# Substitutions at an antibody interface with ribosomal protein mL49

A lysine in a loop just beyond a helix is the most distinctive residue of the site considered here, and both chains of the starting antibody Fv converge on it. The target is the large ribosomal subunit protein mL49 from the Colletotrichum gloeosporioides species complex. All structures and binding outcomes below are predicted by computation, and none comes from an experiment.

Target sequence: MNCTTLRTAFARPATFLPRSAILPTVRFSSTATPVSKPYLINLTASNSFPVYRDDKAAGSSKRTVIKKIEGDRKALITDVSAALKVPKENFRINPVTQHVEIKGHHTTEIKEFLATTFGNPKIAKTTPTEVKA

Starting Fv: VH: QVQLVQSGAEVKKPGASVKVSCKGSGYTFTSGVIHWVRQAPGQRLEWIGEILVSLGLPKYNQKFKGRVTLTVDISASTAYMELSSLRSEDTAVYYCARATNDYDAPFALDIWGQGTLVTVSS VL: DVVMTQSPLSLPVTPGEPASISCRSSQSLVSSFYNNYLNWYLQKPGQSPQLLIYGVSNRASGVPDRFSGSGSGTDFTLKISRVEAEDVGVYYCMQEGKNSSTFGQGTKVEIK

Predicted complex (target, then binder):
């Protein structure tokens, strides 16, 4: 008889398993913004952010390159530009590779920005950036 | 037109906290940074910190780290500064100001709020 | 942190005279790959600060051409070619760095 109370378990098929926590429904309120970005940076096989020096013209043209970008590259540029206080005119999106290129050497600062934004991949193996499974 | 409108004056006792709001309008609120600056009576401008709006990512003057919290509510186009453990020397006008990374005046504080007087007295 | 030092701290002027305000930083503010921005603000009596000069030498919109900024490295100067009564107030230089920002002490310009 009292399955009623307990059996709320039956078929409480919270088996609608959200892909990860029922975010779209439960916490999507008009006042709460999820912690998400319109872009994502995938890690290398060695669990590092893919940010490299990429000097051109035999080293006379100093550049930094961000690779493995998914999503809105212009939003990434806006955030990196503001975080590092580097003008947007120093950025470009390579039309062939779709990488983001920045004049000058900013590898350390960009990695710090990404670690702050997505979590440091070297410190925690279970950080949200790394743990998708 | 671009403007920043701050919450009204506050009177607090020592040890309390205060939270000042700064509502932006007339521009893309997420396109830059909100700075917080204070000025005690007859004193210089003093930088408190800044917050990168799109990420809610603050940077603080070391002097205030541990007592100040900067936050944003993007859906309300509003930034907040909360200062805790108030002392009489925290009596000041508190300003918010925006900086954008657009090509015109990049990173300059081109628009300022009207200021919020916070008085701390026993 | 970068310390910004203004000189003089008080500047009484006669209308029509030139004025010059120095701002020095404890570290170089300009490099080809990382920019600390040097800006000037004017706070007129009873008002919020307003942007006067950005990026060392660029006048903000609506700023008269009697105002000019110059400098590089650690030494920066704001000049007013002919001071007018409406120019009274406190002038601040400010550096806007990657991790922190700093104002100078201010220079009070007043008519005497």
């Amino acid at each position: 008889m009292n399955c009623t109370t307990l059996r709320t378990a039956f078929a409480r098929p919270a088996t609608f398993l959200p892909r990860s926590a029922i975010l779209p429904t439960v916490r999507f309120s008009s006042t709460a913004t999820p912690v998400s970005k319109p872009y994502l940076i995938n890690l290398t096989a060695s669990n590092s952010f893919p940010v490299y020096r990429d000097d051109k013209a035999a080293g006379s043209s100093k550049r930094t390159v961000i690779k493995k970008i998914e999503g809105d590259r212009k939003a990434l540029i806006t955030d990196v530009s503001a975080a590092l206080k580097v003008p947007k005119e120093n950025f470009r999106i390579n039309p062939v590779t779709q990488h983001v290129e920045i004049k000058g050497h900013h590898t350390t600062e960009i990695k710090e920005f990404l670690a702050t934004t997505f979590g440091n991949p070297k410190i925690a193996k279970t950080t949200p950036t790394e743990v998708k499974a | 037109q671009v403007q920043l409108v701050q919450s009204g004056a506050e009177v607090k006792k020592p040890g309390a906290s205060v939270k000042v709001s700064c509502k932006g309008s007339g521009y893309t609120f997420t396109s830059g940074v909100i700075h917080w600056v204070r000025q005690a009576p007859g004193q210089r401008l003093e930088w408190i910190g800044e917050i990168l709006v799109s990420l809610g990512l603050p940077k603080y003057n070391q002097k205030f780290k541990g007592r100040v919290t900067l936050t944003v509510d993007i859906s309300a186009s509003t930034a907040y500064m909360e200062l805790s453990s108030l002392r009489s020397e925290d009596t000041a006008v508190y300003y918010c100001a925006r900086a954008t990374n657009d090509y015109d005046a990049p990173f300059a504080l081109d628009i300022w709020g009207q200021g919020t007087l916070v008085t701390v007295s026993s | 942190d970068v310390v910004m030092t203004q000189s003089p701290l008080s500047l009484p002027v006669t209308p029509g005279e030139p004025a010059s305000i120095s701002c020095r930083s404890s570290q170089s503010l300009v490099s080809s790959f990382y920019n600390n921005y040097l800006n000037w603000y004017l706070q007129k009596p009873g008002q919020s600060p307003q942007l006067l000069i950005y990026g060392v030498s660029n006048r903000a919109s609506g700023v008269p051409d009697r105002f000019s900024g110059s400098g590089s490295g650690t030494d920066f100067t704001l000049k007013i070619s002919r001071v007018e009564a409406e120019d009274v107030g406190v002038y601040y230089c400010m550096q806007e760095g990657k991790n922190s920002s700093t104002f100078g002490q201010g220079t009070k310009v007043e008519i005497k």

Binder residues carry the prefix H: or L: for the heavy or light chain, while target residues have none. Numbering runs sequentially along each chain and follows no antibody scheme.

In the starting model, the lysine, K85, forms a salt bridge with H:E50 and hydrogen bonds with L:Y37 and the backbone of L:G97. CDR-H2 lies against the helices bearing D79 and F113, and CDR-H3 follows the stretch from T78 to E89. Each variant is built on, and compared with, the current lead, the best design up to that point.

## L:K98A

The substitution L:K98A, in CDR-L3, is predicted to be beneficial. The lysine rests against L84 and E109, whereas alanine only grazes A83, L84 and K85. Added contact therefore does not explain the gain, which may come from removing a flexible, positive side chain near K85. This variant becomes the current lead.

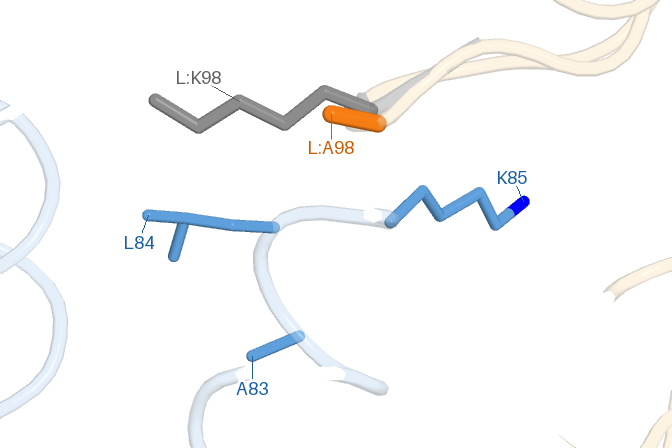
L:K98A beside A83, L84 and K85, with the old binder overlaid on the new pose, the old side chain in gray, the new one in orange and target residues in blue. The close-ups each come from a single predicted structure, whose polar contacts are dashed; some don't hold up in repeat predictions, and the text doesn't count them.

## L:F33E

Predicted binding is weaker with L:F33E, in CDR-L1. In the current lead, the phenylalanine lies against K103 and G104, while glutamate makes only glancing contact with H105 and H106. A carboxylate, which favors water, probably cannot replace the ring's broad packing surface. The phenylalanine is retained.

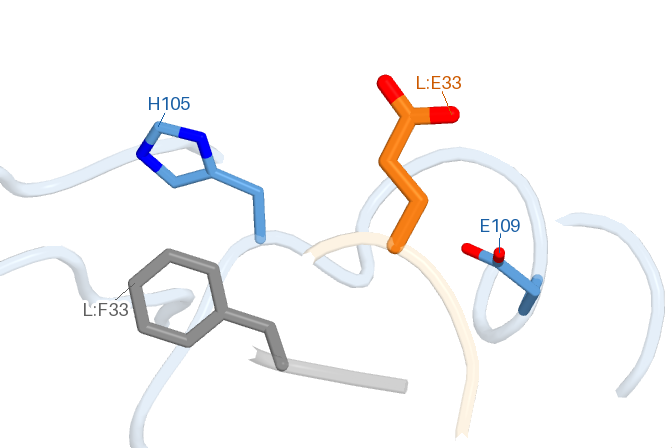
L:F33E with H105 and E109, the old binder superimposed on the new pose.

## H:L57D

In CDR-H2, H:L57D is predicted to be strongly deleterious and is not kept. Leucine covers F113 and T116 on a target helix, but the aspartate variant cannot be placed reliably, so its contacts are unknown. A likely cause is the cost of stripping water from a charged group beside an aromatic ring.

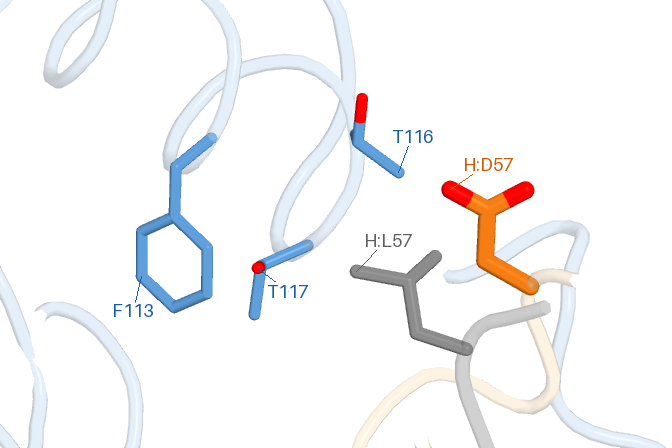
H:L57D with F113, T116 and T117.

## H:K59L

H:K59L, also in CDR-H2, weakens predicted binding. Lysine donates a hydrogen bond to the backbone of A83, which a leucine side chain cannot do, and the leucine finds no lasting contact. The binder also shifts, and a salt bridge between H:D102 and K88 disappears. The lysine, which stays, may thus help to orient the whole Fv.

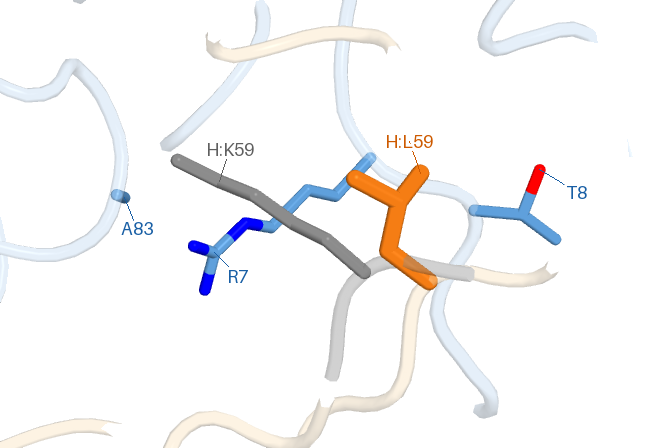
H:K59L with R7, T8 and A83.

## H:F107E

With H:F107E, in CDR-H3, predicted binding is much weaker. The phenylalanine sits against K85, V86 and P87, and no dependable pose emerges for the glutamate variant. Valine, proline and the aliphatic part of lysine offer a largely nonpolar surface, which presumably suits a ring better than a charge. The current lead is unchanged.

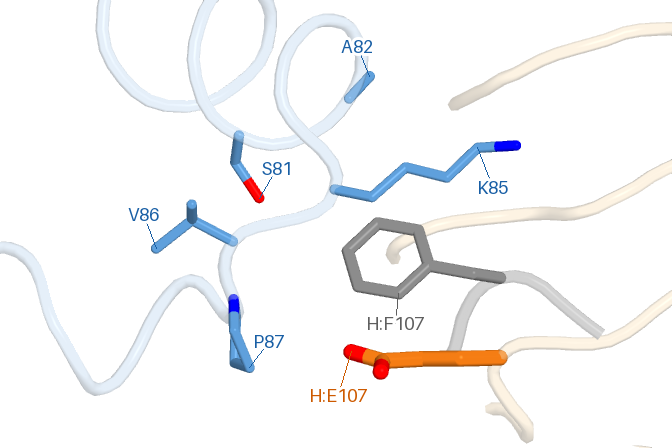
H:F107E overlaid on the earlier pose, with S81, A82, K85, V86 and P87.

## H:F107L and L:N36D

Combining H:F107L with L:N36D, in CDR-L1, is predicted to be highly deleterious. The ring that covers K85 to P87 is again removed, whereas L:N36 has no persistent target contact to lose. The variant's placement is uncertain. Leucine may be a poor match in shape despite being hydrophobic, but the added charge could also be responsible. Neither substitution is carried forward.

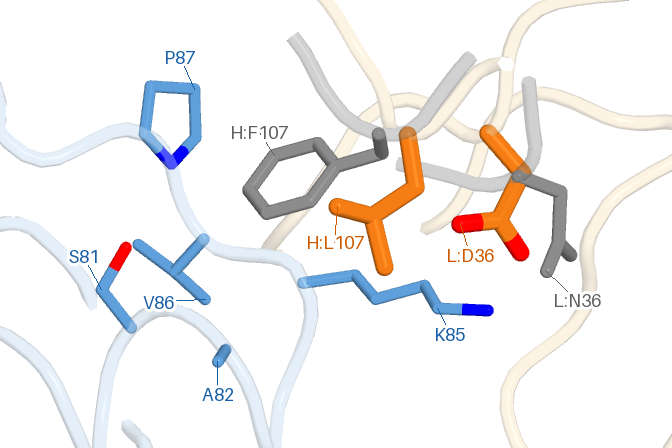
H:F107L and L:N36D placed on the earlier pose, with S81, A82, K85, V86 and P87.

## H:E50R

The charge reversal H:E50R, in CDR-H2, gives weaker predicted binding. Glutamate pairs with K85, while arginine merely brushes A83, and the hydrogen bond from H:K59 to the A83 backbone is lost as well. Another positive charge near these lysines is probably unfavorable where a negative one could balance them. The glutamate remains.

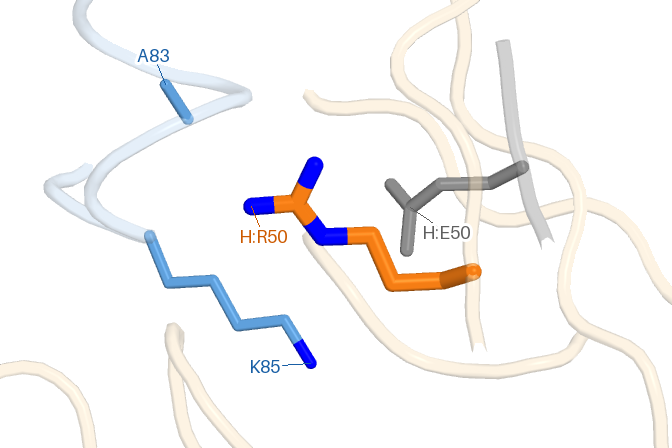
H:E50R with A83 and K85.

## H:N101L and H:F107Y

Together, the CDR-H3 substitutions H:N101L and H:F107Y sharply weaken predicted binding. Asparagine hydrogen bonds to S81 and the T78 backbone and leans on K88, whereas leucine rests on A82. Tyrosine keeps the contact with K85 and hydrogen bonds to the side chain and backbone of S81, but gives up V86 and P87. Elsewhere, H:L52 settles against A82 and the salt bridge from H:D102 to K88 breaks.

The new contacts appear not to repay those lost, although the effects of the two substitutions cannot be separated. Both are dropped.

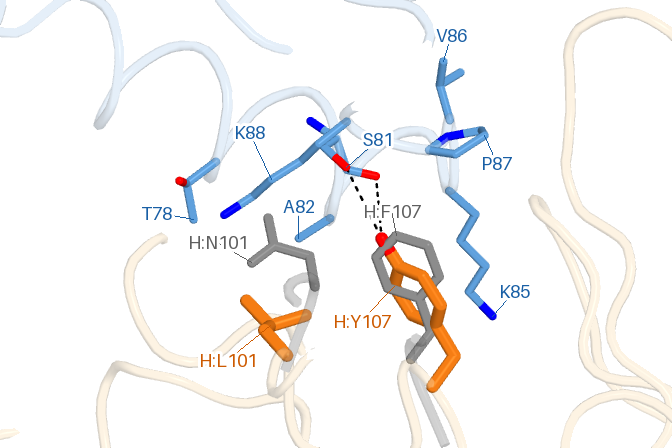
H:N101L and H:F107Y with T78, S81, A82 and K85 to K88.

## L:Y34N and L:Y37E

A strongly deleterious effect is predicted for L:Y34N with L:Y37E, both in CDR-L1. L:Y34 makes no consistent contact, but L:Y37 lies along K85 and hydrogen bonds to its backbone. The variant yields no trustworthy pose. Loss of L:Y37 is the more obvious explanation, though no variant isolates it, and both tyrosines stay in the current lead.

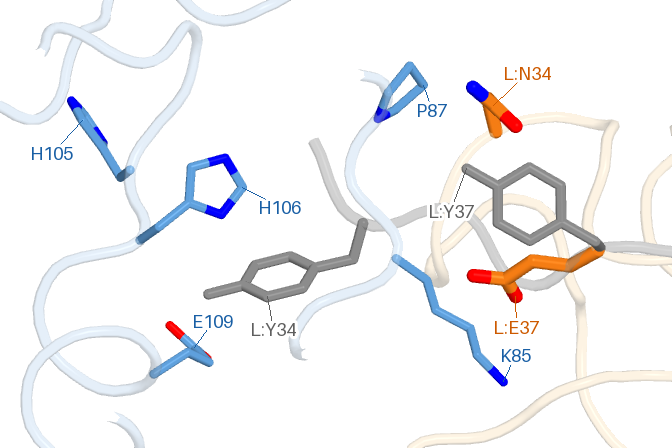
L:Y34N and L:Y37E superimposed on the earlier pose, with K85, P87, H105, H106 and E109.

## H:L52F and L:F33I

When H:L52F, in CDR-H2, accompanies L:F33I, predicted binding is far weaker. The leucine only skims D79, A82, A83 and F113, and the larger phenylalanine presses against D79, A82 and A83. In the light chain, isoleucine trades packing against K103 and G104 for faint contact with H105 and H106. The binder moves, so that H:S54 hydrogen bonds to K37 and L:Y37 meets P87, while H:L55 leaves D79.

Added bulk may displace CDR-H2, or the missing light-chain ring may be costly. The pair is not retained.

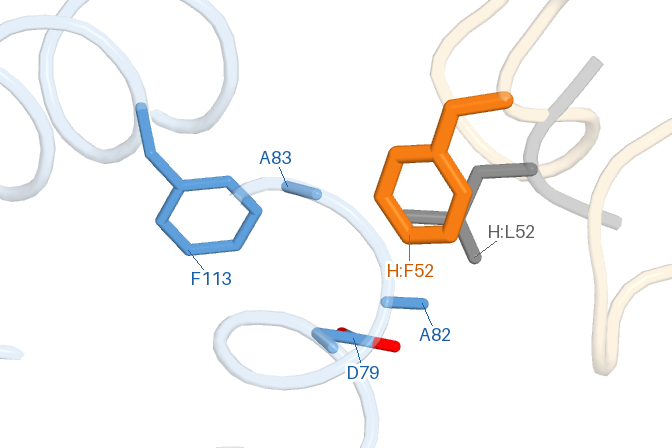
H:L52F with D79, A82, A83 and F113.

## H:L57I and H:N101P

H:L57I combined with H:N101P gives stronger predicted binding. Isoleucine stays against T116 but no longer covers F113. Proline forgoes the asparagine's hydrogen bonds to T78 and S81 and instead fits against S81, A82 and K88.

Isoleucine preserves the nonpolar character that aspartate removes. Proline restricts the backbone and may hold CDR-H3 in a suitable shape, which leucine at that position would not do. Neither substitution can be credited alone, and both pass into the current lead.

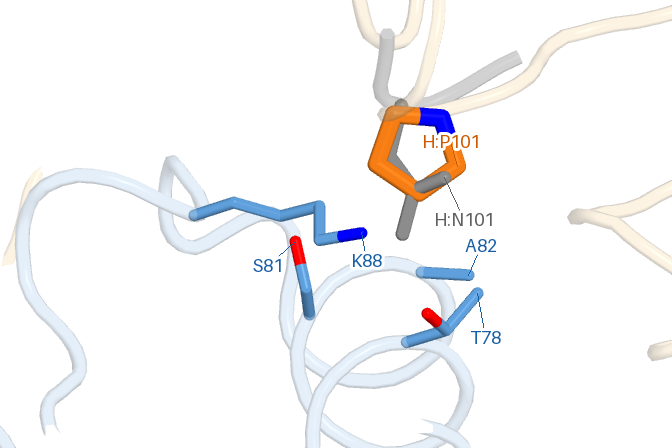
H:N101P with T78, S81, A82 and K88.

## H:L55G

H:L55G, in CDR-H2, is predicted to be severely deleterious. Leucine spans K37, D79, F113 and T117, while glycine keeps only a marginal contact with K37. The pose changes and H:S54 gains hydrogen bonds to K37, but L:A98 loses the packing against L84 that it has in the current lead. The leucine, which is kept, seems to seat the binder by filling the space between the helices.

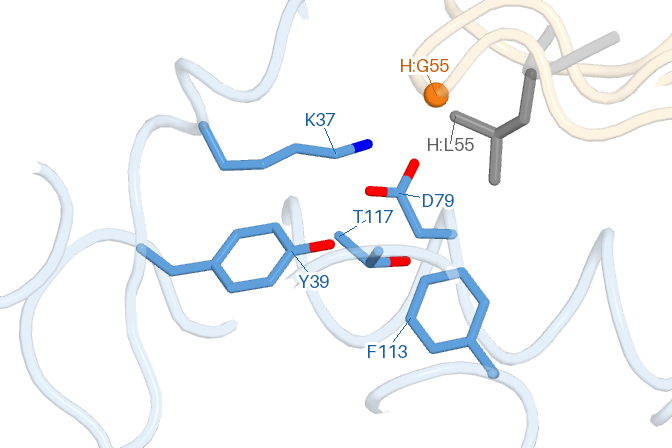
H:L55G with K37, Y39, D79, F113 and T117.

## H:L55R

Predicted binding is also much weaker with H:L55R. Arginine lies against D79 and forms a salt bridge with it, but the leucine's contacts with K37, F113 and T117 are lost and the binder shifts. Taken with the glycine result, this suggests that the position needs a well-fitting nonpolar side chain, for which an ion pair is no substitute. The current lead stands.

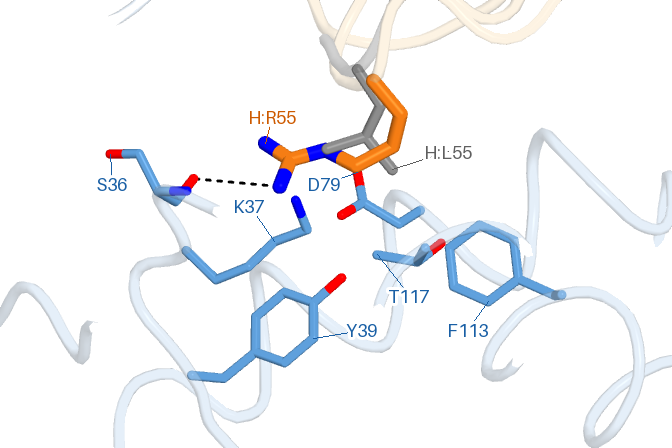
H:L55R with S36, K37, Y39, D79, F113 and T117, the old binder overlaid on the new pose.

## H:S31R and L:A98G

The pairing of H:S31R, in CDR-H1, with L:A98G is predicted to be strongly deleterious, and neither is adopted. Serine and arginine alike scarcely reach T78. Alanine rests on L84, whereas glycine only grazes A83 and K85. These modest differences do not explain so large an effect. A more flexible CDR-L3 or the extra positive charge may contribute.

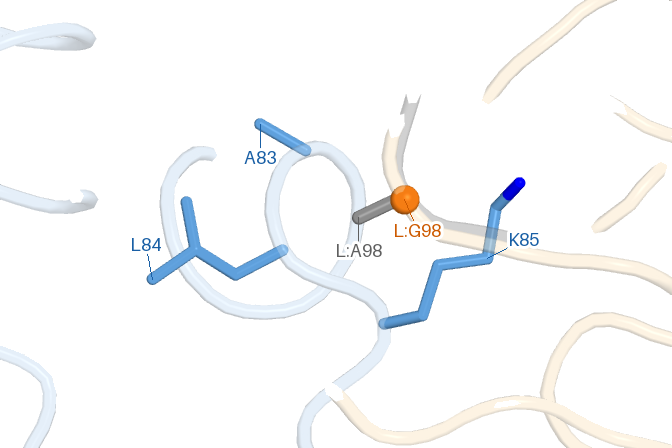
L:A98G with A83, L84 and K85.

## The resulting design

The best design overall carries L:K98A, H:L57I and H:N101P. Its predicted binding is stronger than that of the starting Fv, and its interface is modelled with moderate confidence.

Final Fv: VH: QVQLVQSGAEVKKPGASVKVSCKGSGYTFTSGVIHWVRQAPGQRLEWIGEILVSLGIPKYNQKFKGRVTLTVDISASTAYMELSSLRSEDTAVYYCARATPDYDAPFALDIWGQGTLVTVSS VL: DVVMTQSPLSLPVTPGEPASISCRSSQSLVSSFYNNYLNWYLQKPGQSPQLLIYGVSNRASGVPDRFSGSGSGTDFTLKISRVEAEDVGVYYCMQEGANSSTFGQGTKVEIK

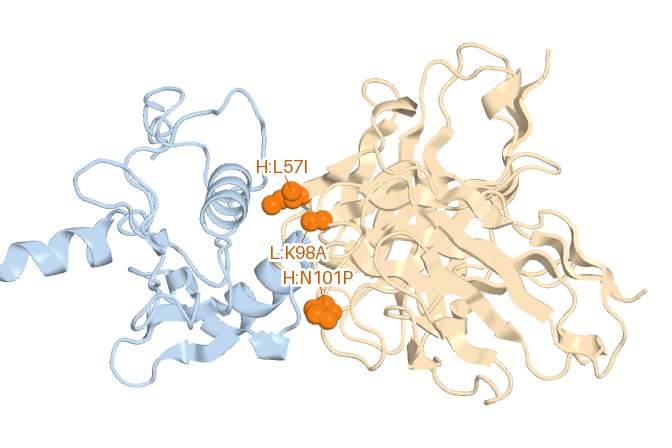
The whole final complex, with the target in pale blue, the binder in pale orange and the side chains that differ from the start as orange spheres.

## What the target asks of a binder

The predictions favor nonpolar side chains at the main packing sites: leucine at H:55 among K37, D79, F113 and T117, isoleucine or leucine at H:57 against T116, and phenylalanine at H:107 over K85 to P87. Around K85, they favor glutamate at H:50 for the salt bridge and lysine at H:59 to reach the A83 backbone. Alanine is preferred to lysine at L:98, and phenylalanine to glutamate at L:33. Proline at H:101 and tyrosine at L:37 are supported only by paired substitutions, and the salt bridge from H:D102 to K88 only indirectly.

The predictions argue against charging the nonpolar positions, removing the side chain at H:55 or reversing the charge that faces K85. They also caution against valuing a new hydrogen bond or salt bridge by itself, since variants that gain one while losing established packing are predicted to bind more weakly.